Side-chain replacements in a nanobody against a BrnT family toxin

Target, a bacterial BrnT family toxin: MLIERLIWDTWNRDHIAQHDVTPEEVEQVISNEYVFFPSYKGRVVVIGLTDTGRALHITLATHGVETYYVVTARVADRKERAYYQKYKDEQQEVSV

Starting nanobody (VHH): QVQLVESGGGLVQAGGSLRLSCAASGSISTPLLMGWYRQAPGKQREVVATSTRGGRTNYADSVKGRFTISRDNDKNTVDLQMNNLKPEDTADYYCRARAEDSSGQYRSYWGQGTQVTVSS

Folding the sequences together gives this model.
């Protein structure tokens, strides 16, 4: 999976701030080693680490070619962190 | 305007080595990610190696132990040392940087590519 661009607006910036997550942290996660899987209605979940090692769970909606809208983001729970550790080496990058 | 410029590609015999270099021209913030991608004829583009601003590196399984990525955050350069090259490494190699543009939005910048040909 390749992410060229994330779409930010006032709504989604304010929404993730309620979870103590910044857009910079989301950009760090998608710019690092992450795992992903499909979610309901064609959305994608991403789990990965910030530069400081903070684990995030991010929900994306397709917004064009390799372009995604950030629906929400929060700290990953214990099961989600375990999933990341187990599969991080199997989902190494660009996919179609 | 920002441009990524690759160099170091060429023709090499199997078992040989090449070093690719990529430098960002123009003014950009330190990229969150720099990396190398490749595309062989008739195949999809694939990741080769990536390096984060914090120094974390990742490699495709097919190149682990043979390729080494290195990055200079002060110069916004990224290099790929390719050892023990195989014919299946033949591809166009592209540099990528993910960085904040002048409007404050993150985007990817791509180089034009450099050809690597490994003959048997």
């Amino acid at each position: 999976m390749l992410i060229e661009r994330l779409i930010w607006d006032t709504w989604n910036r304010d929404h993730i701030a309620q979870h103590d997550v910044t857009p910079e942290e989301v950009e760090q996660v998608i710019s690092n080693e992450y795992v992903f899987f499909p979610s309901y209605k064609g959305r994608v979940v991403v789990i990965g680490l910030t530069d400081t090692g903070r684990a995030l769970h991010i929900t994306l909606a397709t917004h064009g070619v390799e372009t995604y809208y950030v629906v929400t983001a929060r700290v990953a729970d214990r099961k989600e962190r375990a999933y990341y550790q187990k599969y991080k080496d199997e989902q190494q990058e660009v996919s179609v | 305007q920002v441009q990524l410029v690759e160099s170091g590609g060429g023709l090499v015999q199997a078992g040989g080595s090449l070093r690719l270099s990529c430098a960002a021209s123009g003014s950009i913030s330190t990229p969150l990610l720099m990396g190398w991608y490749r595309q062989a004829p008739g195949k999809q583009r694939e990741v080769v190696a990536t390096s984060t601003r914090g120094g974390r590196t990742n490699y495709a399984d097919s190149v682990k132990g043979r390729f080494t990525i290195s990055r200079d955050n002060d110069k916004n350069t990224v290099d790929l040392q390719m050892n023990n090259l195989k014919p299946e490494d033949t591809a166009d190699y592209y540099c990528r940087a993910r960085a904040e543009d002048s409007s404050g939005q993150y985007r990817s910048y791509w180089g034009q590519g450099t050809q690597v040909t490994v003959s048997s």

The site centred on a target helix carrying Glu24, Glu27, Gln28, Ile30 and Ser31, followed by Asn32 and Glu33 in a loop. Around it lay the N-terminal stretch from Leu2 to Leu6, the segment from Leu49 to Asp51, and the C-terminal tail. It was an acidic surface with scattered hydrophobic side chains. All structures and binding changes described here were computed, and none was measured. Residues are numbered sequentially along each chain, not by an antibody scheme, and every replacement was in the nanobody.

The first mutant was Tyr106→Asn in CDR3, where the tyrosine hydrogen-bonded to the target's Glu24 and lay against Glu27. Predicted affinity fell. The mutant could not be placed reliably on the target, so its contacts are unknown. Asparagine can donate hydrogen bonds, but it probably lacked the reach and flat surface to serve both glutamates.

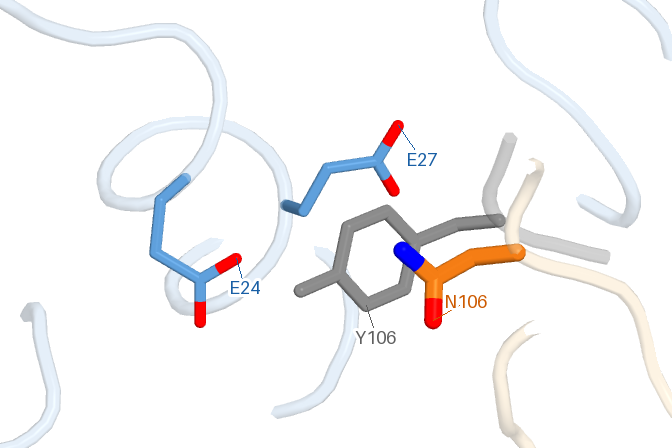
Tyr106→Asn beside the target's Glu24 and Glu27, with the old side chain in gray, the new one in orange and target residues in blue. Only one of the repeated predictions is pictured each time, with dashes for its possible hydrogen bonds; the text follows the consensus of the predictions, so the two can differ.

Arg96→Glu, also in CDR3, replaced an arginine that hydrogen-bonded to the backbone of the target's Ile3. This lowered predicted affinity, and no dependable binding position emerged. Glutamate cannot donate a hydrogen bond as arginine does, and its negative charge may have been unwelcome near the target's Glu4.

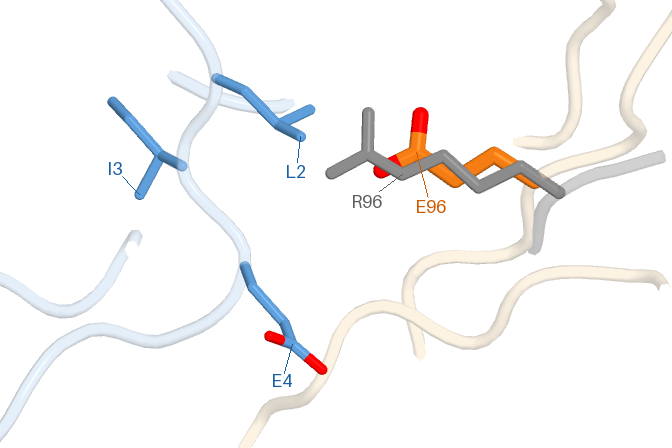
Arg96→Glu with the target's Leu2, Ile3 and Glu4.

In CDR2, Thr52→Pro changed a residue that rested against the target's Asn32. Predicted affinity rose, making this the best design so far. Proline touched the same asparagine, so the contacts did not explain the gain. Its ring restricts the backbone and may have held the loop in a suitable shape.

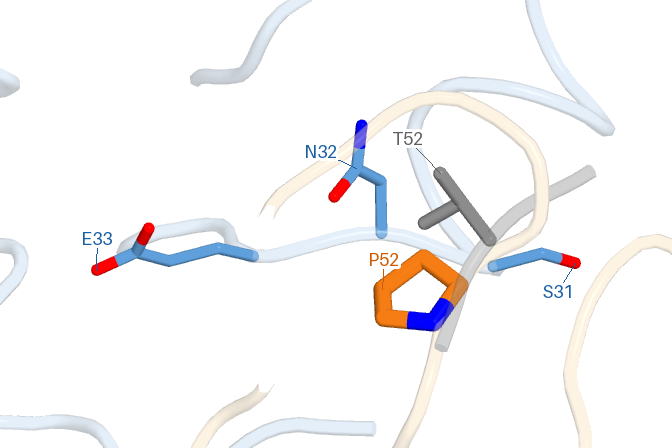
Thr52→Pro near the target's Ser31, Asn32 and Glu33.

With Pro52 carried forward, Arg53→Asn removed an arginine that formed salt bridges with the target's Glu24 and Asp51. The result was a fall in predicted affinity. Asn53 found no lasting partner, although the backbone of the nanobody's Gly55 gained a hydrogen bond to the target's Asn32. In this background, that bond apparently did not make up for the lost charge pairing.

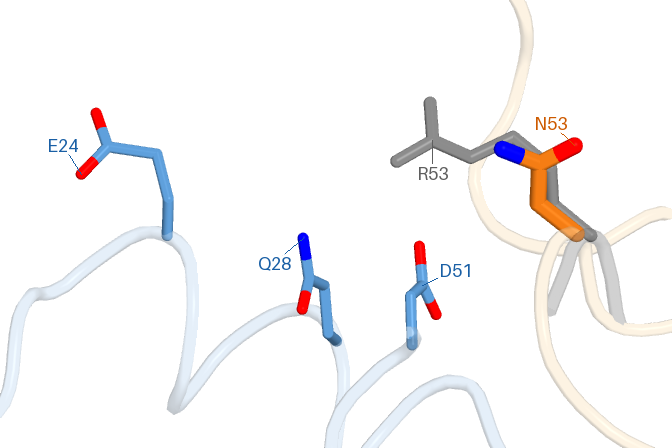
Arg53→Asn with the target's Glu24, Gln28 and Asp51.

Tyr106→Thr was made on the Pro52 design, in which the tyrosine lay along the target's Glu24 and Glu27 and hydrogen-bonded to Glu24. Predicted affinity dropped. Threonine touched only Glu27. The nanobody's Leu32 also lost contact with the target's Gln28 and Ser31, while its Asp61 met the target's Gln92. The short side chain probably left Glu24 out of reach and loosened the fit along the helix.

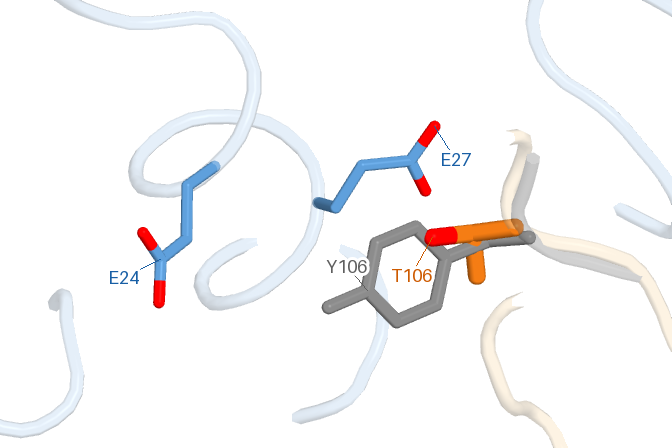
Tyr106→Thr beside the target's Glu24 and Glu27.

The next mutant combined Leu33→His, Arg53→Glu and Asn58→Gln. On the target, Leu33 had touched Ser31, Arg53 had paired with Glu24 and Asp51, and Asn58 had rested against Glu33 and Gln92. Predicted affinity fell sharply, and the arrangement of the complex became uncertain. An acid facing two target acids was a plausible cause, but the three effects could not be separated.

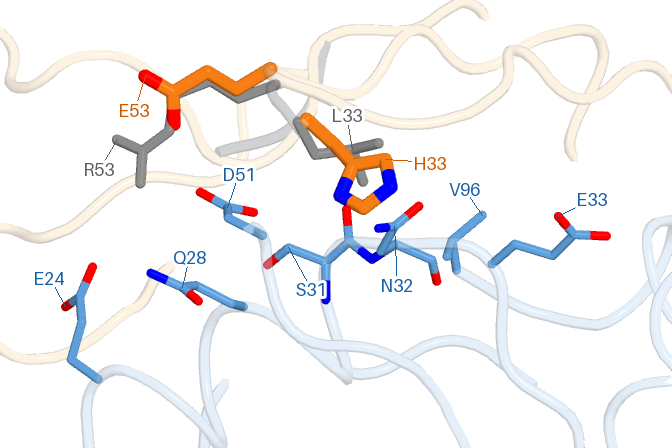
Leu33→His and Arg53→Glu laid onto the earlier design's pose, near target residues including Glu24, Ser31 and Asp51.

Leu32→Phe, Arg53→His and Gly55→Asp were then tried together. Leu32, in CDR1, lay against the target's Glu27, Gln28 and Ser31, Arg53 held its salt bridges, and Gly55 only grazed the target's Asn32. There was a large fall in predicted affinity, with no trustworthy model of the complex. Extra bulk against the helix, lost positive charge and a new acid in CDR2 could each have contributed.

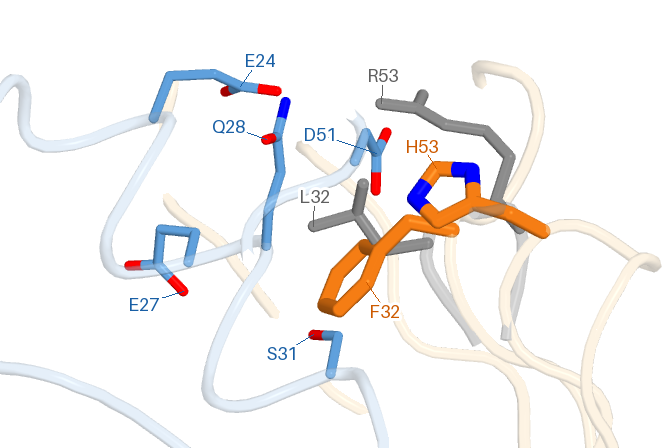
Leu32→Phe and Arg53→His laid onto the earlier design's pose, with the target's Glu24, Glu27, Gln28, Ser31 and Asp51.

Arg98→Trp replaced a CDR3 residue that formed a salt bridge with the target's Glu27, leaned on Ile30 and hydrogen-bonded to Ser31. Predicted affinity fell steeply. No reliable placement was found to show why. The broad, rigid indole may have been unable to fit against the helix while offering Glu27 a polar partner.

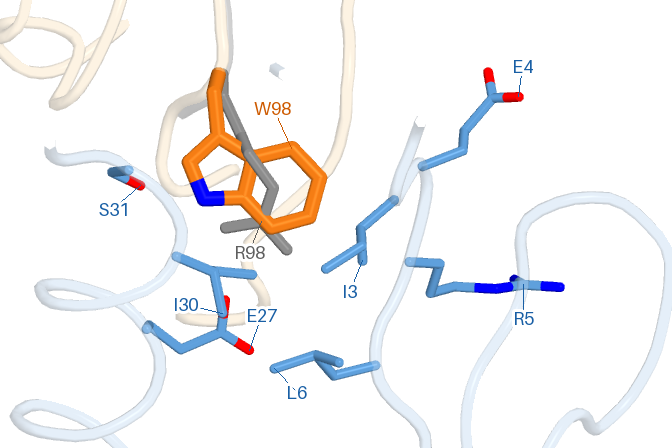
Arg98→Trp with the target's Glu27, Ile30 and Ser31 and the stretch from Ile3 to Leu6.

Another mutant of the Pro52 design joined Arg53→Asn, Arg98→Tyr and Glu100→Lys. Arg53 had paired with the target's Glu24 and Asp51, Arg98 had engaged Glu27, Ile30 and Ser31, and Glu100 had no regular partner. Predicted affinity rose greatly, and all three replacements passed into the best design so far. Tyr98 hydrogen-bonded to Glu27 and lay against both Glu27 and Ile30. Lys100 just brushed Glu24, and Asn53 made no persistent contact. Elsewhere, the nanobody's Gly55 backbone bonded to the target's Asn32, Arg96 reached the target's Leu2, and Ser108 formed a backbone-to-backbone hydrogen bond with the target's Glu4.

Because Arg53→Asn alone had lowered predicted affinity, the gain probably came from the other two replacements or from the combination. Tyrosine offers a slimmer ring than tryptophan, with a hydroxyl suited to a carboxylate, and lysine reversed a negative charge near an acidic surface. Neither was tested alone.

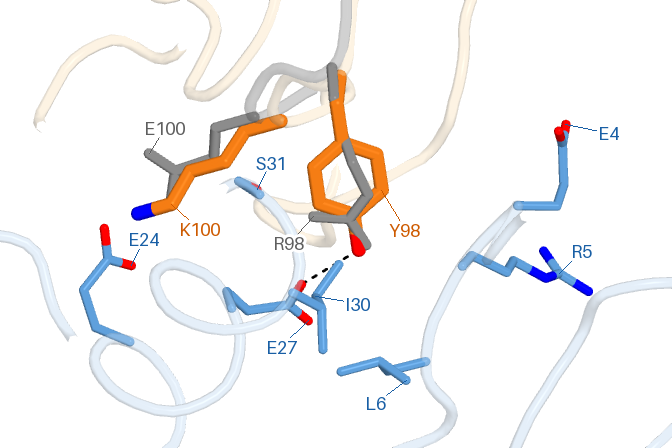
Arg98→Tyr and Glu100→Lys near target residues including Glu24, Glu27, Ile30 and Ser31.

On that design, Leu32→Ile and Pro52→Ser were combined with the reversion Lys100→Glu. The old residues touched, respectively, the target's helix at Glu27, Gln28 and Ser31, its Asn32, and, lightly, its Glu24. Predicted affinity went down by a wide margin. The nanobody shifted, with Ile32 against the target's Glu24 and Glu27, Ser52 hydrogen-bonded to Asp51, and Glu100 in a salt bridge with Arg13. Further bonds formed to the target's Asp51, Arg13 and Trp8, but the nanobody lost the Gly55 bond to Asn32, an Arg56 salt bridge to Glu33 and the Arg96 contact with Leu2. The new polar contacts apparently did not compensate for leaving the earlier position, and no single replacement could be blamed.

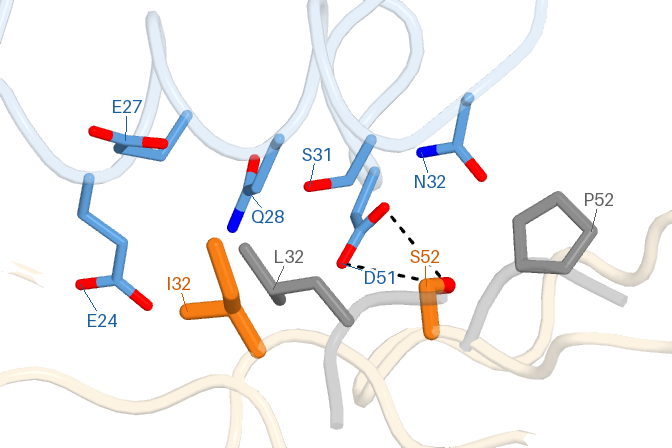
Leu32→Ile and Pro52→Ser with the target's Glu24, Glu27, Gln28, Ser31, Asn32 and Asp51.

Gly54→Ser added a side chain where CDR2 only skimmed the target's Asn32 and Asp51. Predicted affinity went up, and Ser54 joined the best design so far. The serine hydrogen-bonded to Asn32 and rested against Asp51, while the nanobody's Arg56 now bonded to Asn32 and the backbone of the target's Thr50. The Gly55 bond, the Arg56 salt bridge to Glu33 and the Leu32 contact with Ser31 were lost. A small hydroxyl side chain seemed to fill a polar gap and support a better hydrogen-bond network.

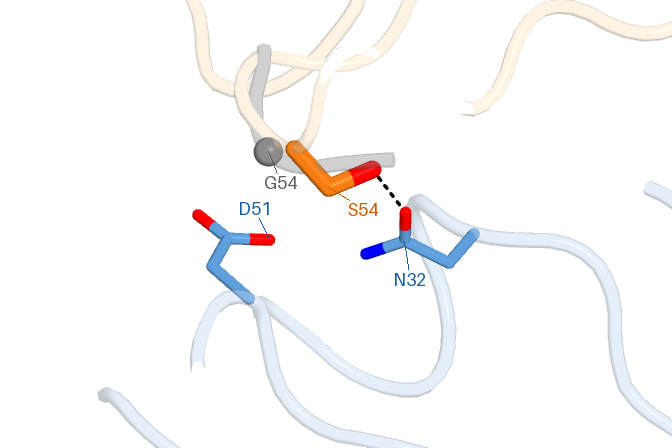
Gly54→Ser with the target's Asn32 and Asp51.

Next door, Asn53→Asp altered a residue in only faint contact with the target's Asp51. Predicted affinity declined. Asp53 had no stable partner, and the new hydrogen bonds of the Ser54 side chain and Arg56 disappeared. Instead, Ser54 bonded to the target's Asn32 through its backbone, Arg56 returned to Glu33 and Leu32 regained Ser31. Since asparagine and aspartate are nearly the same shape, repulsion from Asp51 probably disturbed the loop.

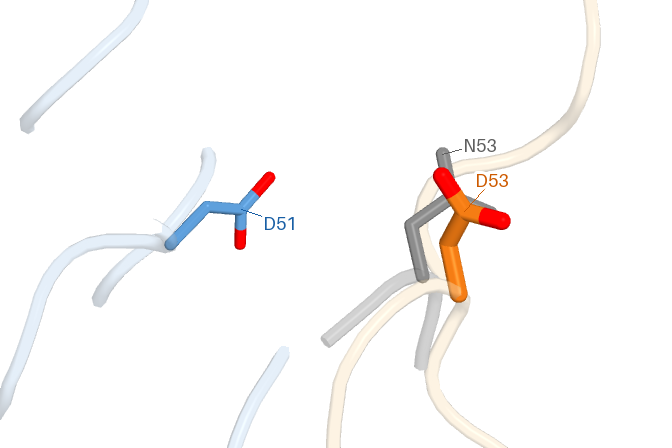
Asn53→Asp near the target's Asp51.

Tyr106→Trp enlarged the ring that lay along the target's Glu24 and Glu27 and hydrogen-bonded to Glu24. Again predicted affinity fell. Tryptophan kept only the Glu27 contact, and the nanobody's Thr50 parted from the target's Val96. With smaller and larger side chains both faring worse, the likely requirement was tyrosine's particular placement of a hydroxyl at the end of a ring.

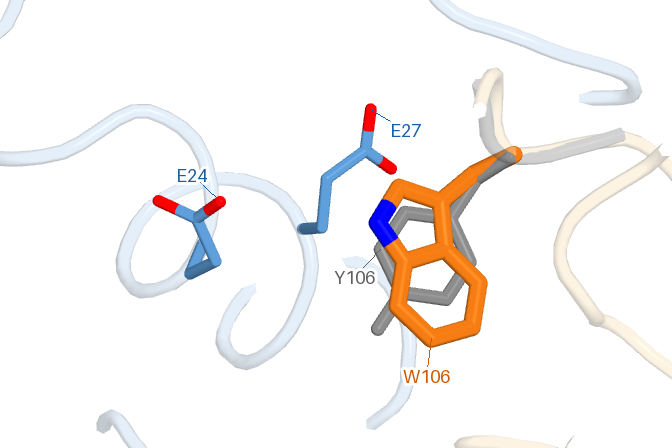
Tyr106→Trp beside the target's Glu24 and Glu27.

Lys100→Arg exchanged one basic residue for another at a position that scarcely reached the target's Glu24. Predicted affinity was essentially unchanged, and lysine was kept. Arginine formed a salt bridge with Glu24, while the nanobody's Thr50 lost the target's Val96. The two changes may have cancelled, or a salt bridge at the edge of the interface may have added little beyond the charge already present.

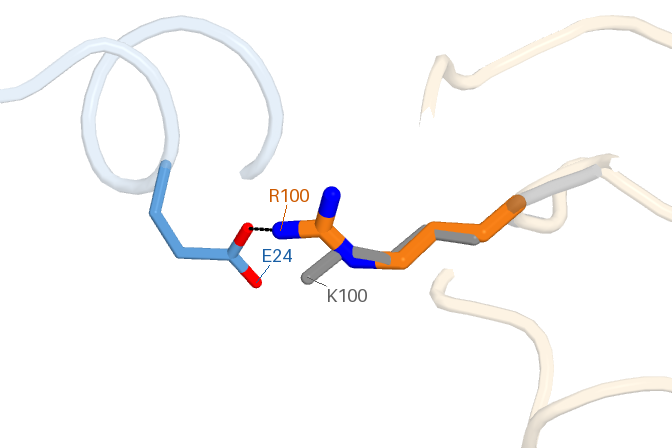
Lys100→Arg near the target's Glu24.

In CDR1, Leu33→Tyr replaced a side chain resting on the target's Ser31. Predicted affinity was lower with tyrosine. The ring still touched Ser31 but gained no hydrogen bond, and the contact between the nanobody's Thr50 and the target's Val96 was lost. The added bulk may have disturbed nearby packing, although the contacts gave no firm explanation.

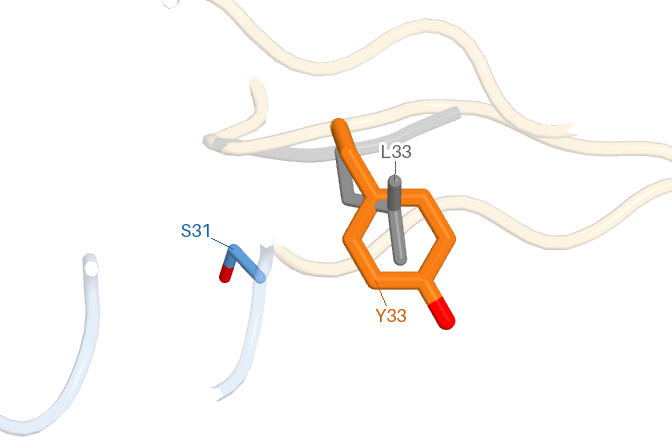
Leu33→Tyr against the target's Ser31.

Arg96→Ile put a hydrophobic residue in place of the arginine bonded to the backbone of the target's Ile3. A drop in predicted affinity followed. Ile96 and the nanobody's Tyr37 met the target's Val96, and Arg56 touched Leu49. However, the nanobody's Thr50 lost Val96, Ser108 lost a hydrogen bond to the target's Glu4, and Trp110 lost Leu2. Together with the glutamate result, this suggested that a long hydrogen-bond donor here helped secure the target's N-terminal stretch.

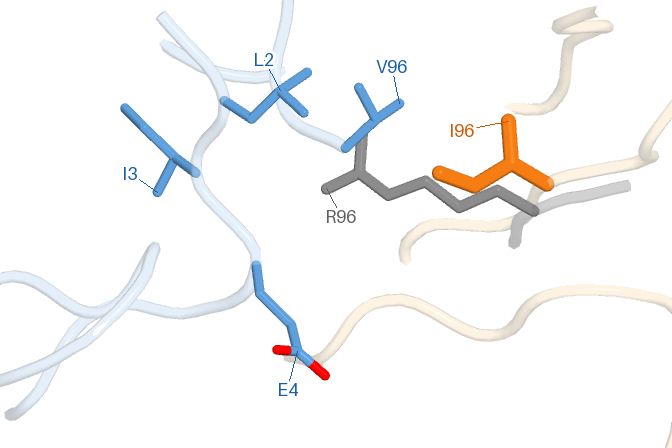
Arg96→Ile with the target's Leu2, Ile3, Glu4 and Val96.

Asn53→Glu, Tyr106→Leu and Ser108→Asn were made together. Asn53 lay at the fringe of the target's Asp51, Tyr106 engaged Glu24 and Glu27, and Ser108 sat against Glu4, hydrogen-bonding to its backbone and side chain. Predicted affinity fell heavily, and the mutant had no well-defined position on the target. An acid at 53 and loss of Tyr106 both echoed earlier falls, so the effect of Ser108→Asn itself remained unknown.

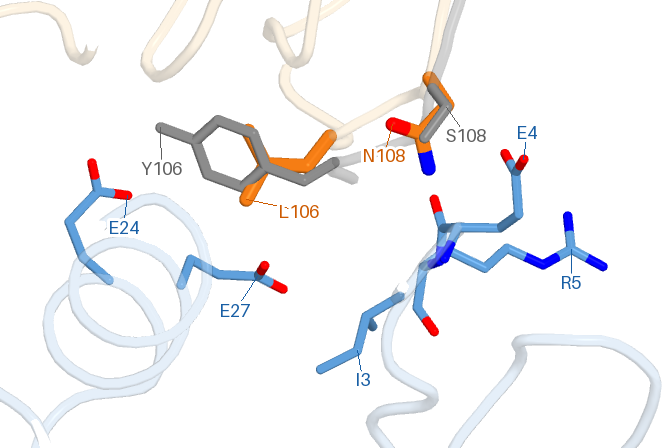
Ser108→Asn and Tyr106→Leu laid onto the earlier design's pose, with the target's Ile3, Glu4, Arg5, Glu24 and Glu27.

The best design overall carried Thr52→Pro, Arg53→Asn, Gly54→Ser, Arg98→Tyr and Glu100→Lys. Its predicted affinity was far above that of the starting nanobody, and its interface was modelled with confidence.

Final nanobody: QVQLVESGGGLVQAGGSLRLSCAASGSISTPLLMGWYRQAPGKQREVVATSPNSGRTNYADSVKGRFTISRDNDKNTVDLQMNNLKPEDTADYYCRAYAKDSSGQYRSYWGQGTQVTVSS

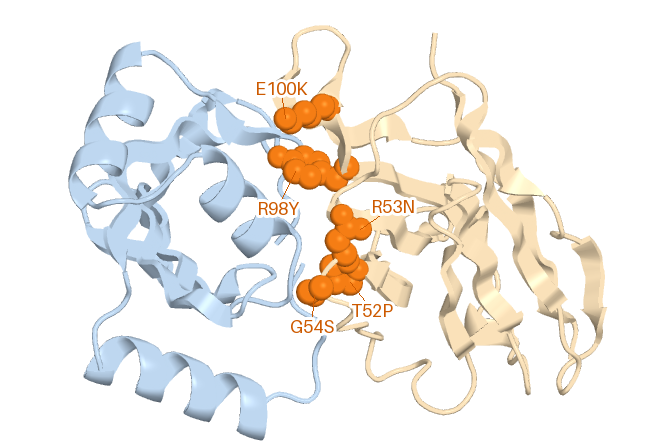
The whole final complex, with the target in pale blue, the nanobody in pale orange and the side chains that differ from the start as orange spheres.

Against this target, the predictions favored covering the acidic helix with tyrosines, whose rings pack on side chains while their hydroxyls can bond to carboxylates. The nanobody's Tyr106 served Glu24 and Glu27, and Tyr98 served Glu27 and Ile30, with Leu32 and Leu33 alongside. The target's N-terminal stretch was held by a long donor, Arg96, together with Ser108 and Trp110, and the nanobody's Val47 and Thr50 met the target's Val96. Around the target's Asn32, Thr50 and Asp51, the favored CDR2 had proline at 52, a small hydroxyl side chain at 54 and arginine at 56. Lysine and arginine did about equally well at 100.

The predictions disfavored acids at nanobody positions 53 and 96, isoleucine at 96, tryptophan at 98, tyrosine at 33 and every alternative tried at 106. Extra salt bridges did not reliably raise predicted affinity. The preferred designs combined close packing with well-placed hydrogen bonds and kept negative charge away from the target's acids.